Designing a minibinder against an Actinomadura flavin-dependent oxidoreductase

The target was an LLM class flavin-dependent oxidoreductase from unclassified Actinomadura, or possibly one domain of it.

Target sequence: MQSTPRLIMGGGSSRVLALAAQHADDISILPSLRSGRSGAHRSPEASLEAFHRKSQWVQQHAGPRWPTMNISTQVFFLHVGRDKSVYLDRIASKLPLPRHRLAESPLVLAGEVAEICDVIRGRQQLLGLNYLLIDHAHMHAFAPVVEALAAS

Starting binder sequence: PIRVAANIPADDGNEIYAFFLDPDDPSRARDAFVNYSAGRPRPAREVRLDEDGDYVVTFEDGSEERFTPR

The two are predicted to dock like this:
Amino acid sequence: MQSTPRLIMGGGSSRVLALAAQHADDISILPSLRSGRSGAHRSPEASLEAFHRKSQWVQQHAGPRWPTMNISTQVFFLHVGRDKSVYLDRIASKLPLPRHRLAESPLVLAGEVAEICDVIRGRQQLLGLNYLLIDHAHMHAFAPVVEALAAS
Amino acid sequence: PIRVAANIPADDGNEIYAFFLDPDDPSRARDAFVNYSAGRPRPAREVRLDEDGDYVVTFEDGSEERFTPR
């Protein structure tokens, strides 16, 4: 899957995702929003359940293409290290999810390296997510996760 | 395999996507492309963060371009 960004499509609507599943090499799944990428994390579609429905919709429309597709999402809330609970308390007002559901949102990765790797692998199994997009400000802090994922 | 990419918005409106982050040097990636705001995306073989806080992209022809992050 090296030079895979030949055609990248993404979004939150079922119509856009169906078109991406049929035509694109890379699909980015995001919550639906009315405008721009800002505010995607404020959507009630930030839930794991909403991402699961979108993933199933993509899989249905991709058919035989599904096993070869790159499926991504943007991680908006990232914390590598101790004090996961403190971090989740801090971001709780920024997502329209109950506090006990924040850590499972595909837009969130919080915890120590091994825990984050387990979450990522679980999301790959459940949603097909095999590609994560992070903000460049997190590249240094996320490096141990990248290393751990490469070793497996 | 699971891959991680980073997006790097620049102060000139362009954006870098850095793929395959180097686990030994998280300030570098071995694959990238530049998404020009007024042009076509251009693939690159490397991006690195320099000591001045700018991202330096090396294209496949060996040329370099520097971007100041937003």
């Amino acid at each position: 899957m090296q030079s895979t960004p030949r055609l990248i499509m993404g979004g939150g609507s079922s119509r856009v995702l169906a078109l991406a599943a049929q035509h694109a090499d890379d699909i980015s799944i995001l919550p639906s929003l009315r405008s721009g990428r800002s505010g995607a994390h404020r959507s009630p579609e930030a839930s794991l359940e909403a991402f699961h429905r979108k993933s199933q919709w993509v899989q249905q429309h991709a058919g035989p293409r599904w096993p070869t597709m790159n499926i991504s999402t943007q991680v908006f809330f990232l914390h590598v290290g101790r004090d996961k609970s403190v971090y989740l308390d801090r971001i709780a007002s920024k997502l329209p999810l109950p506090r006990h559901r924040l850590a499972e949102s595909p837009l969130v990765l919080a915890g120590e390296v091994a825990e984050i790797c387990d979450v990522i692998r679980g999301r790959q199994q459940l949603l097909g997510l095999n590609y994560l997009l992070i903000d460049h400000a997190h590249m240094h802090a996320f490096a141990p996760v990248v290393e751990a994922l490469a070793a497996s | 395999p699971i891959r991680v990419a980073a997006n790097i918005p620049a102060d000139d409106g362009n954006e870098i996507y850095a793929f395959f982050l180097d686990p030994d040097d998280p300030s570098r990636a071995r694959d990238a492309f530049v998404n020009y705001s007024a042009g076509r995306p251009r693939p690159a073989r490397e991006v690195r963060l320099d000591e001045d806080g700018d991202y330096v992209v090396t294209f496949e022809d060996g040329s370099e371009e520097r971007f100041t992050p937003r």

All structures here were modelled, and all effects on binding were predicted from them rather than measured.

The first step was p.Phe33Gln, in the binder's third strand, where phenylalanine only grazed target Pro5. The swap was predicted to improve binding greatly and became the baseline. Gln33 packed against target Pro5 and Arg6 and hydrogen-bonded to the Arg6 backbone, while binder Tyr17 and Phe19 gained contact with target Ile8. An amide probably suited this spot because it could pair with exposed backbone, as a phenyl ring could not.

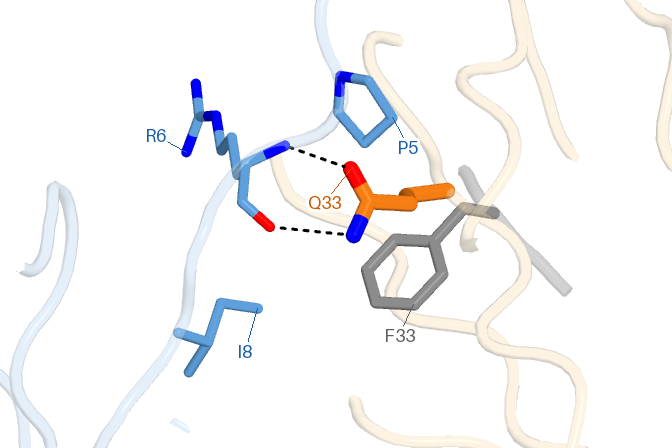
The p.Phe33Gln swap beside target Pro5, Arg6 and Ile8, with the old side chain in gray, the new one in orange and target residues in blue. These views use one predicted model apiece and draw its polar contacts as dashes; a bond that most other predictions lack is treated as absent in the text.

Next came p.Ala6Val, in the binder's first strand, where alanine rested on target Met139. The variant ranked lower and was dropped. Valine touched target Ile134 and His136 as well as Met139, so the extra contact brought no benefit. A branched side chain may have been awkward so close to where binder and target strands paired.

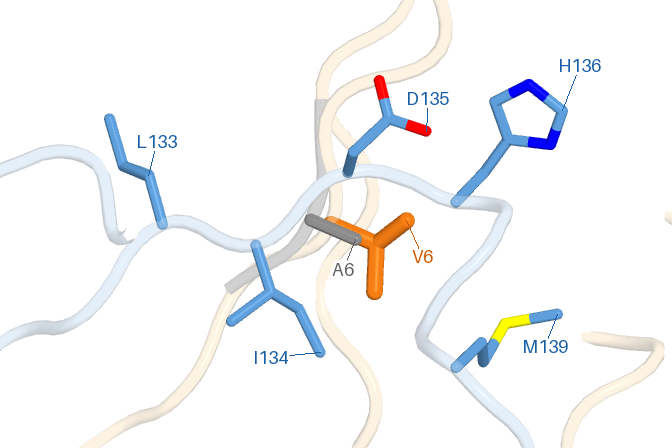
The p.Ala6Val swap with target Ile134, His136 and Met139.

The swap p.Arg70Lys changed the binder's C-terminal residue, which lay just within reach of target His136. Predicted binding was improved, and Lys70 joined Gln33 in the baseline. Lysine kept the positive charge and was equally peripheral. Binder Tyr55 gained packing on target Met139 and Gln33 lost some on target Arg6, but these shifts did not clearly explain the gain.

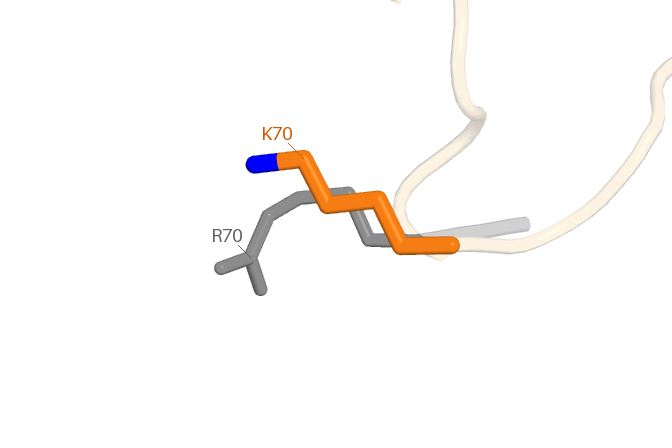
The p.Arg70Lys swap, with no target residue near enough to draw.

The following step combined p.Val4Glu/p.Gln33Asp/p.Pro41Arg. Binder Val4, in the first strand, sat against target Ile134, Phe142 and Val146. Gln33 and the loop residue Pro41 both touched target Pro5, and Gln33 also bonded to the Arg6 backbone. This design was far inferior by the score and was discarded. It could not be placed reliably on the target, so its contacts were unknown. Burying glutamate in a hydrophobic patch was a plausible cause, though the other swaps could have contributed.

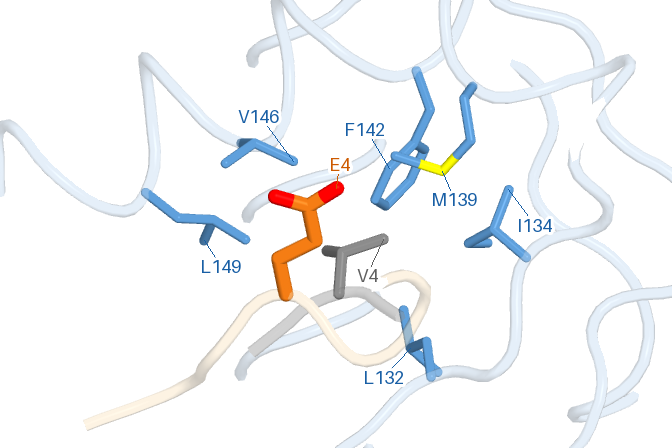
The p.Val4Glu swap with target Ile134, Phe142 and Val146.

In p.Arg3Lys/p.Asn7Phe/p.Phe19Tyr, all the swaps fell in binder strands. Arg3 made backbone hydrogen bonds with target Asn130 and Leu132, as Asn7 did with Ile134 and His136. Phe19 lay against target Arg6 and Ile8, with a backbone hydrogen bond involving Tyr131. The combination was expected to hurt and was not kept. The first strand stayed paired and Phe7 reached target Arg37 and Gln74, but Tyr19 packed only on Tyr131, and binder Val4 lost target Ile134. That weaker packing may have mattered, although no single swap could be blamed.

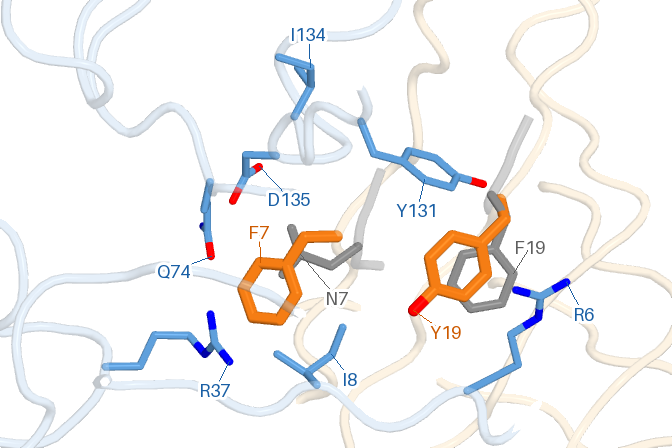
The p.Asn7Phe and p.Phe19Tyr swaps with target Arg6, Ile8, Arg37, Gln74 and Tyr131.

With p.Asp11Pro, the change fell on a binder loop residue that had no consistent contact with the target. Predicted binding was sharply reduced, so aspartate stayed. Proline made no lasting contact either, yet binder Tyr55 came away from target Met139, and Pro69 from target His136. Proline restricts the backbone and lacks an amide hydrogen, so it may have distorted a loop that helped position other parts of the binder.

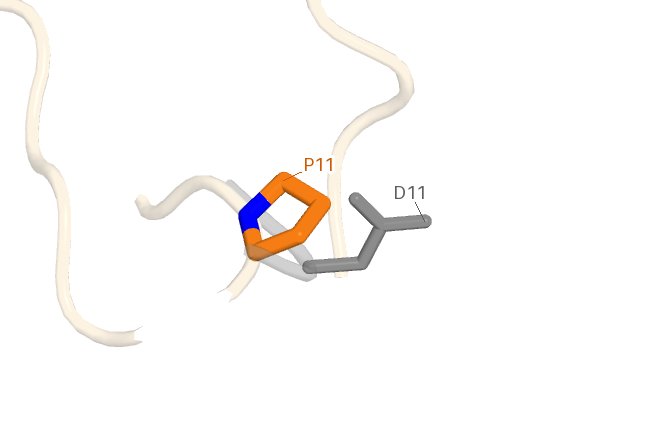
The p.Asp11Pro swap, with the old binder laid onto the new pose and no target residue near enough to draw.

The swap p.Gln33Lys replaced the glutamine that packed on target Pro5 and bonded to the Arg6 backbone. It ranked much lower, and the baseline stood. Lys33 merely brushed target Ile8, the hydrogen bond disappeared, and binder Pro41 lost target Pro5. Lysine cannot accept a hydrogen bond through its charged tip, and that charge was probably unwelcome near Arg6. Being long and polar was evidently not enough.

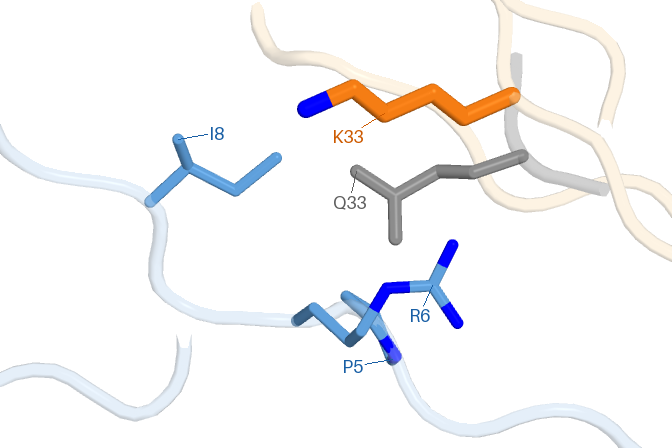
The p.Gln33Lys swap with target Pro5, Arg6 and Ile8.

The next swap was p.Asp31Tyr, at a binder loop residue that formed a salt bridge with target Arg6. It was predicted to impair binding severely and was set aside. Tyrosine found no stable partner, and nearby Gln33 lost its hydrogen bond to the target backbone. The charge pair may have helped hold this whole edge of the interface together.

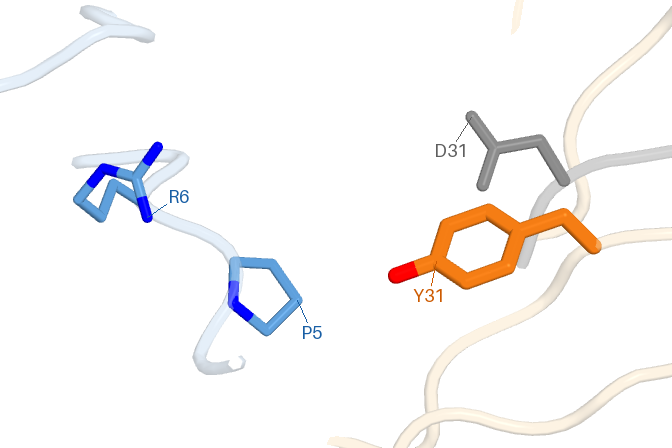
The p.Asp31Tyr swap with target Pro5 and Arg6.

Another aromatic residue, p.Asp31Trp, then replaced the same partner of target Arg6. The result was far inferior by the score, and Asp31 remained. Tryptophan did pack on target Thr4, but the salt bridge was gone and binder Phe19 lost target Arg6 and Ile8. A large ring was apparently a poor exchange for the negative charge.

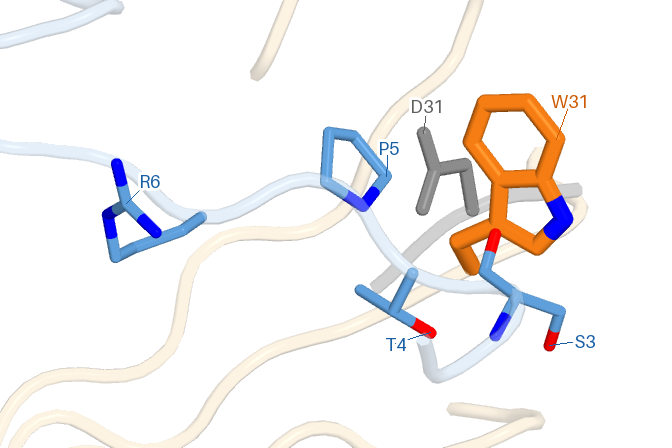
The p.Asp31Trp swap with target Ser3, Thr4, Pro5 and Arg6.

The step p.Ala5Phe/p.Asp31Ser/p.Arg42Met altered a binder strand and binder loops together. Ala5 touched target Tyr131 and paired through its backbone with Leu132 and Ile134. Asp31 held the salt bridge, and Arg42 hardly reached target Gln2. Predicted binding was reduced, and none of the swaps was retained. The binder shifted on the target. Phe5 kept alanine's contacts and Met42 packed on target Pro5, but Ser31 had no regular partner, and binder Asn7 lost its backbone bond to target His136. Either the missing charge or the added bulk could have been responsible.

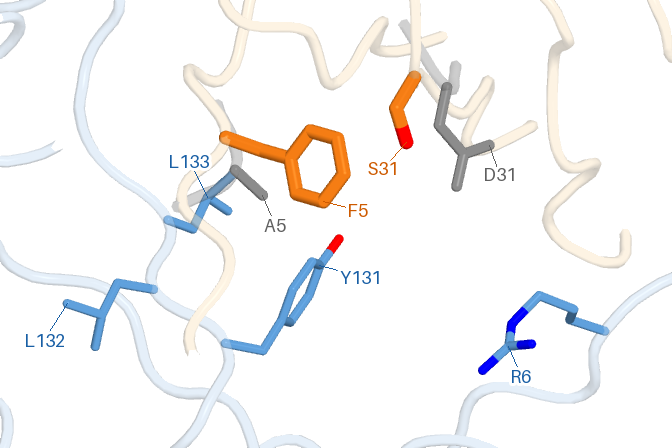
The p.Ala5Phe and p.Asp31Ser swaps with target Arg6, Tyr131, Leu132 and Leu133.

The swap p.Asp31Gln put a neutral amide in place of the carboxylate paired with target Arg6. It was expected to hurt badly and was not adopted. Gln31 made no persistent contact, and binder Glu60 lost its packing on target Ser3. Since aromatic and polar replacements had all forfeited the salt bridge and ranked lower, charge was the likeliest requirement here.

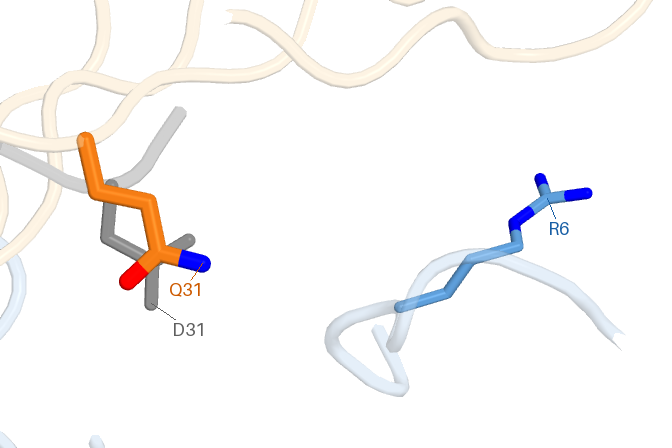
The p.Asp31Gln swap with target Arg6.

Then p.Phe19Tyr was tried alone, on the binder's second-strand ring that lay against target Arg6 and Ile8. Predicted binding was essentially unchanged, and the baseline kept phenylalanine. Tyrosine preserved that packing and the backbone hydrogen bond involving target Tyr131, so the hydroxyl seemed tolerated. The earlier loss with p.Arg3Lys/p.Asn7Phe/p.Phe19Tyr therefore probably came from the other swaps or from their combination.

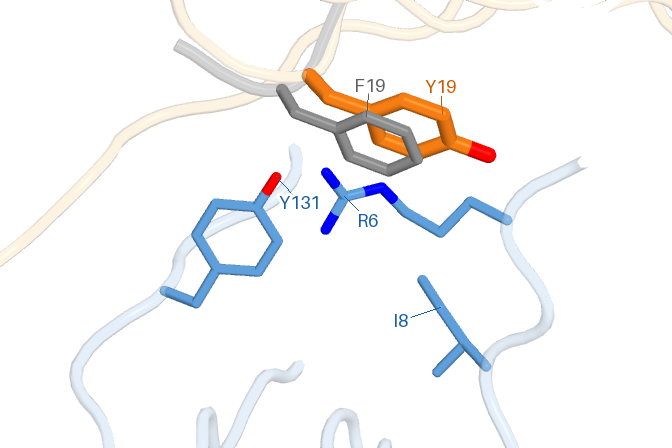
The p.Phe19Tyr swap with target Arg6, Ile8 and Tyr131.

Charged residues were introduced by p.Asn7Lys/p.Leu21Asp/p.Ser27Asp. Binder Asn7 had paired through its backbone with target Ile134 and His136. In the binder's loops, Leu21 packed on target Met139 and Val146, and Ser27 skimmed target His140. The design was superior by the score, and all three swaps entered the baseline. Asp27 packed against His140 and hydrogen-bonded to it, while Lys7 and Asp21 made only glancing contact. Binder Ile2 also gained target Leu129, Tyr131 and Leu132. The histidine bond and the fuller packing of Ile2 may have outweighed the lost contacts, but no swap was isolated to take the credit.

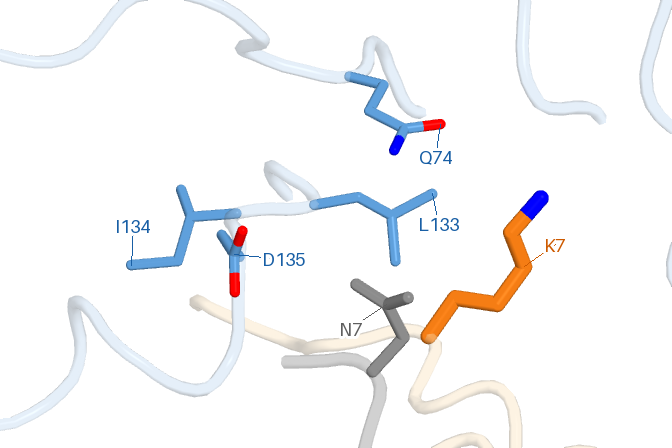
The p.Asn7Lys swap with target Gln74, Leu133, Ile134 and Asp135.

After that came p.Pro1Gly/p.Ile8Leu/p.Phe20Leu. The binder's N-terminal proline lightly touched target Gln124, while the strand residues Ile8 and Phe20 packed on target His136 and Met139, respectively. This variant ranked far lower and went no further. Gly1 stayed marginal, both leucines kept the old partners, and Leu20 added target Val146. Binder Val4 lost target Met139 and Phe19 lost target Arg6, but the contacts did not readily account for so large a drop.

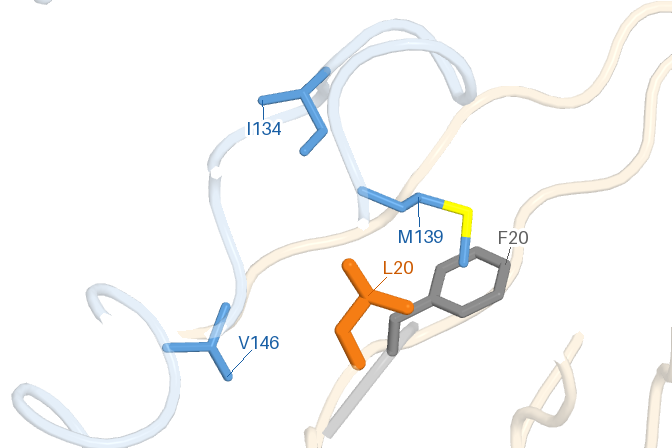
The p.Phe20Leu swap with target Ile134, Met139 and Val146.

The swap p.Arg3Asp reversed a charge in the binder's first strand. Arg3 paired through its backbone with target Asn130 and Leu132, and its side chain lay near the like charge of target Arg6. The reversal was predicted to impair binding, so arginine was retained. Asp3 kept the backbone bonds and packed on target Tyr131, but formed no salt bridge with Arg6. Removing an apparent repulsion did not pay, and the contacts left the reason unclear.

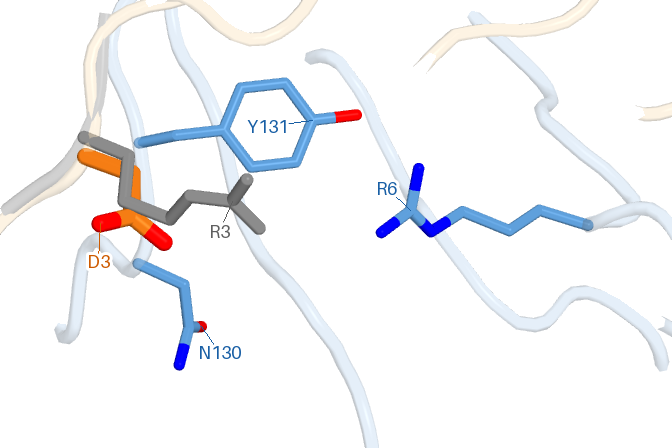
The p.Arg3Asp swap with target Arg6, Asn130 and Tyr131.

With p.Arg3Leu, the same strand-paired arginine near target Arg6 gave way to a hydrophobic residue. Predicted binding was reduced, leaving the baseline as it was. Leu3 kept the pairing and touched target Tyr131, while binder Ile2 lost target Leu129, Tyr131 and Leu132. Acidic and hydrophobic replacements had both ranked lower, as had the combination containing lysine, suggesting that arginine contributed something these contacts did not reveal.

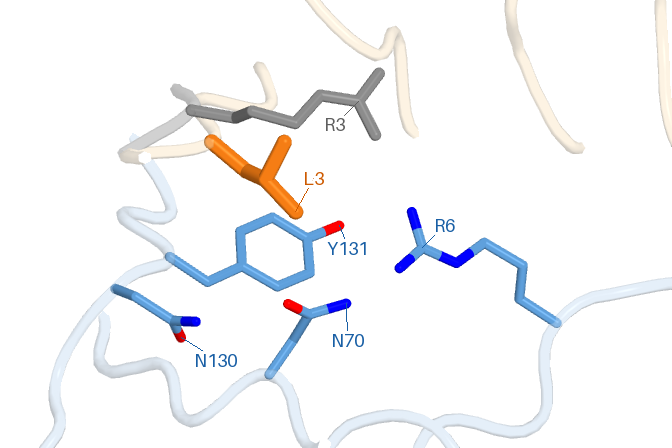
The p.Arg3Leu swap with target Arg6, Asn70, Asn130 and Tyr131.

The swap p.Pro26Glu changed a binder loop proline that rested on target Met139 and His140. It was expected to hurt considerably and was not carried forward. Glu26 hydrogen-bonded to His140 but gave up the packing, and binder Ile2 lost part of its contact with the target. Proline probably supplied both a nonpolar surface and a firm loop shape, which a flexible acid could not replace.

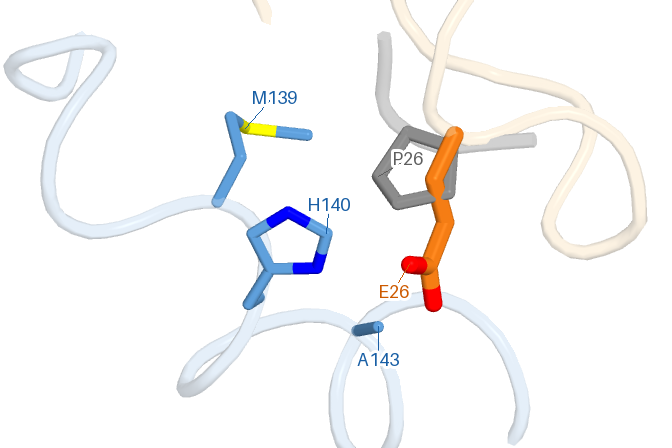
The p.Pro26Glu swap with target Met139, His140 and Ala143.

In p.Ile2Leu/p.Ala6Thr/p.Gln33Phe, binder Ile2 had been nestled among target residues including Ile120, Leu132 and Leu149. Ala6 touched target His136, and Gln33 held its bond to the target Arg6 backbone. The combination ranked much lower and was dropped. Leu2 no longer reached Leu149, Thr6 still touched His136, and Phe33 packed on target Arg6 and Ile8 without the hydrogen bond. The result fitted the earlier preferences for Gln33 and an unbranched residue 6, though each swap's share was unknown.

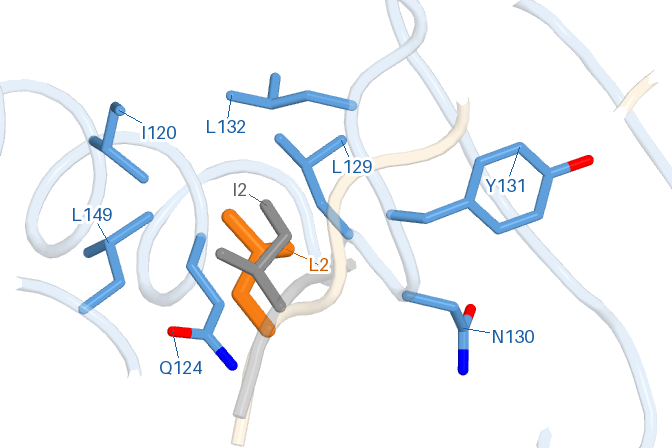
The p.Ile2Leu swap with target Ile120, Gln124, Leu129, Leu132 and Leu149.

The best design overall carried p.Asn7Lys/p.Leu21Asp/p.Ser27Asp/p.Phe33Gln/p.Arg70Lys. It ranked far higher than the starting binder, and its interface was modelled with confidence.

Final binder sequence: PIRVAAKIPADDGNEIYAFFDDPDDPDRARDAQVNYSAGRPRPAREVRLDEDGDYVVTFEDGSEERFTPK

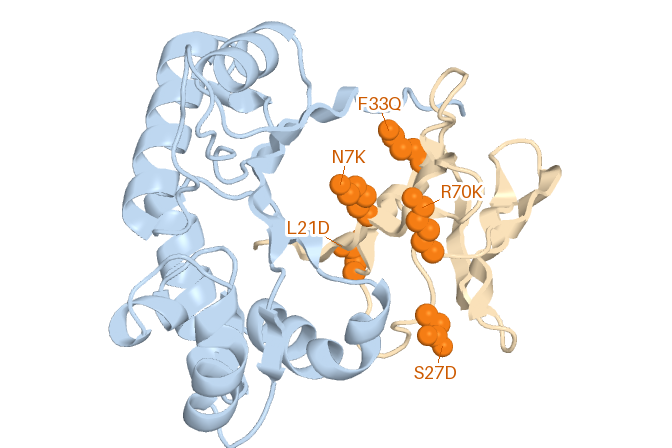
The whole final complex, with the target in pale blue, the binder in pale orange and side chains that differ from the start as orange spheres.

The predictions favored a binder whose first strand paired with the target backbone at Asn130, Leu132 and Ile134, through binder Arg3 and Ala5. Hydrophobic side chains flanked that pairing, with Ile2 against target Ile120, Leu132 and Leu149, and Val4 against Ile134, Met139, Phe142 and Val146. Binder Ile8, Tyr55 and Pro69 surrounded target His136. Beside target Met139 and His140, the favored design placed Pro26 for packing and Asp27 for a hydrogen bond to the histidine, although Asp27 was never tested alone.

The clearest preferences lay around target Arg6. There the predictions favored a negative charge at binder position 31 for the salt bridge, glutamine at 33 for the backbone hydrogen bond, and an aromatic ring at 19, where phenylalanine and tyrosine served about equally. They also preferred arginine at 3, alanine at 6 and lysine at 70, for less evident reasons. They disfavored neutral replacements for Asp31, lysine or phenylalanine at 33, proline at 11, glutamate at 26 and, on the evidence of a combined step only, a charge in place of Val4.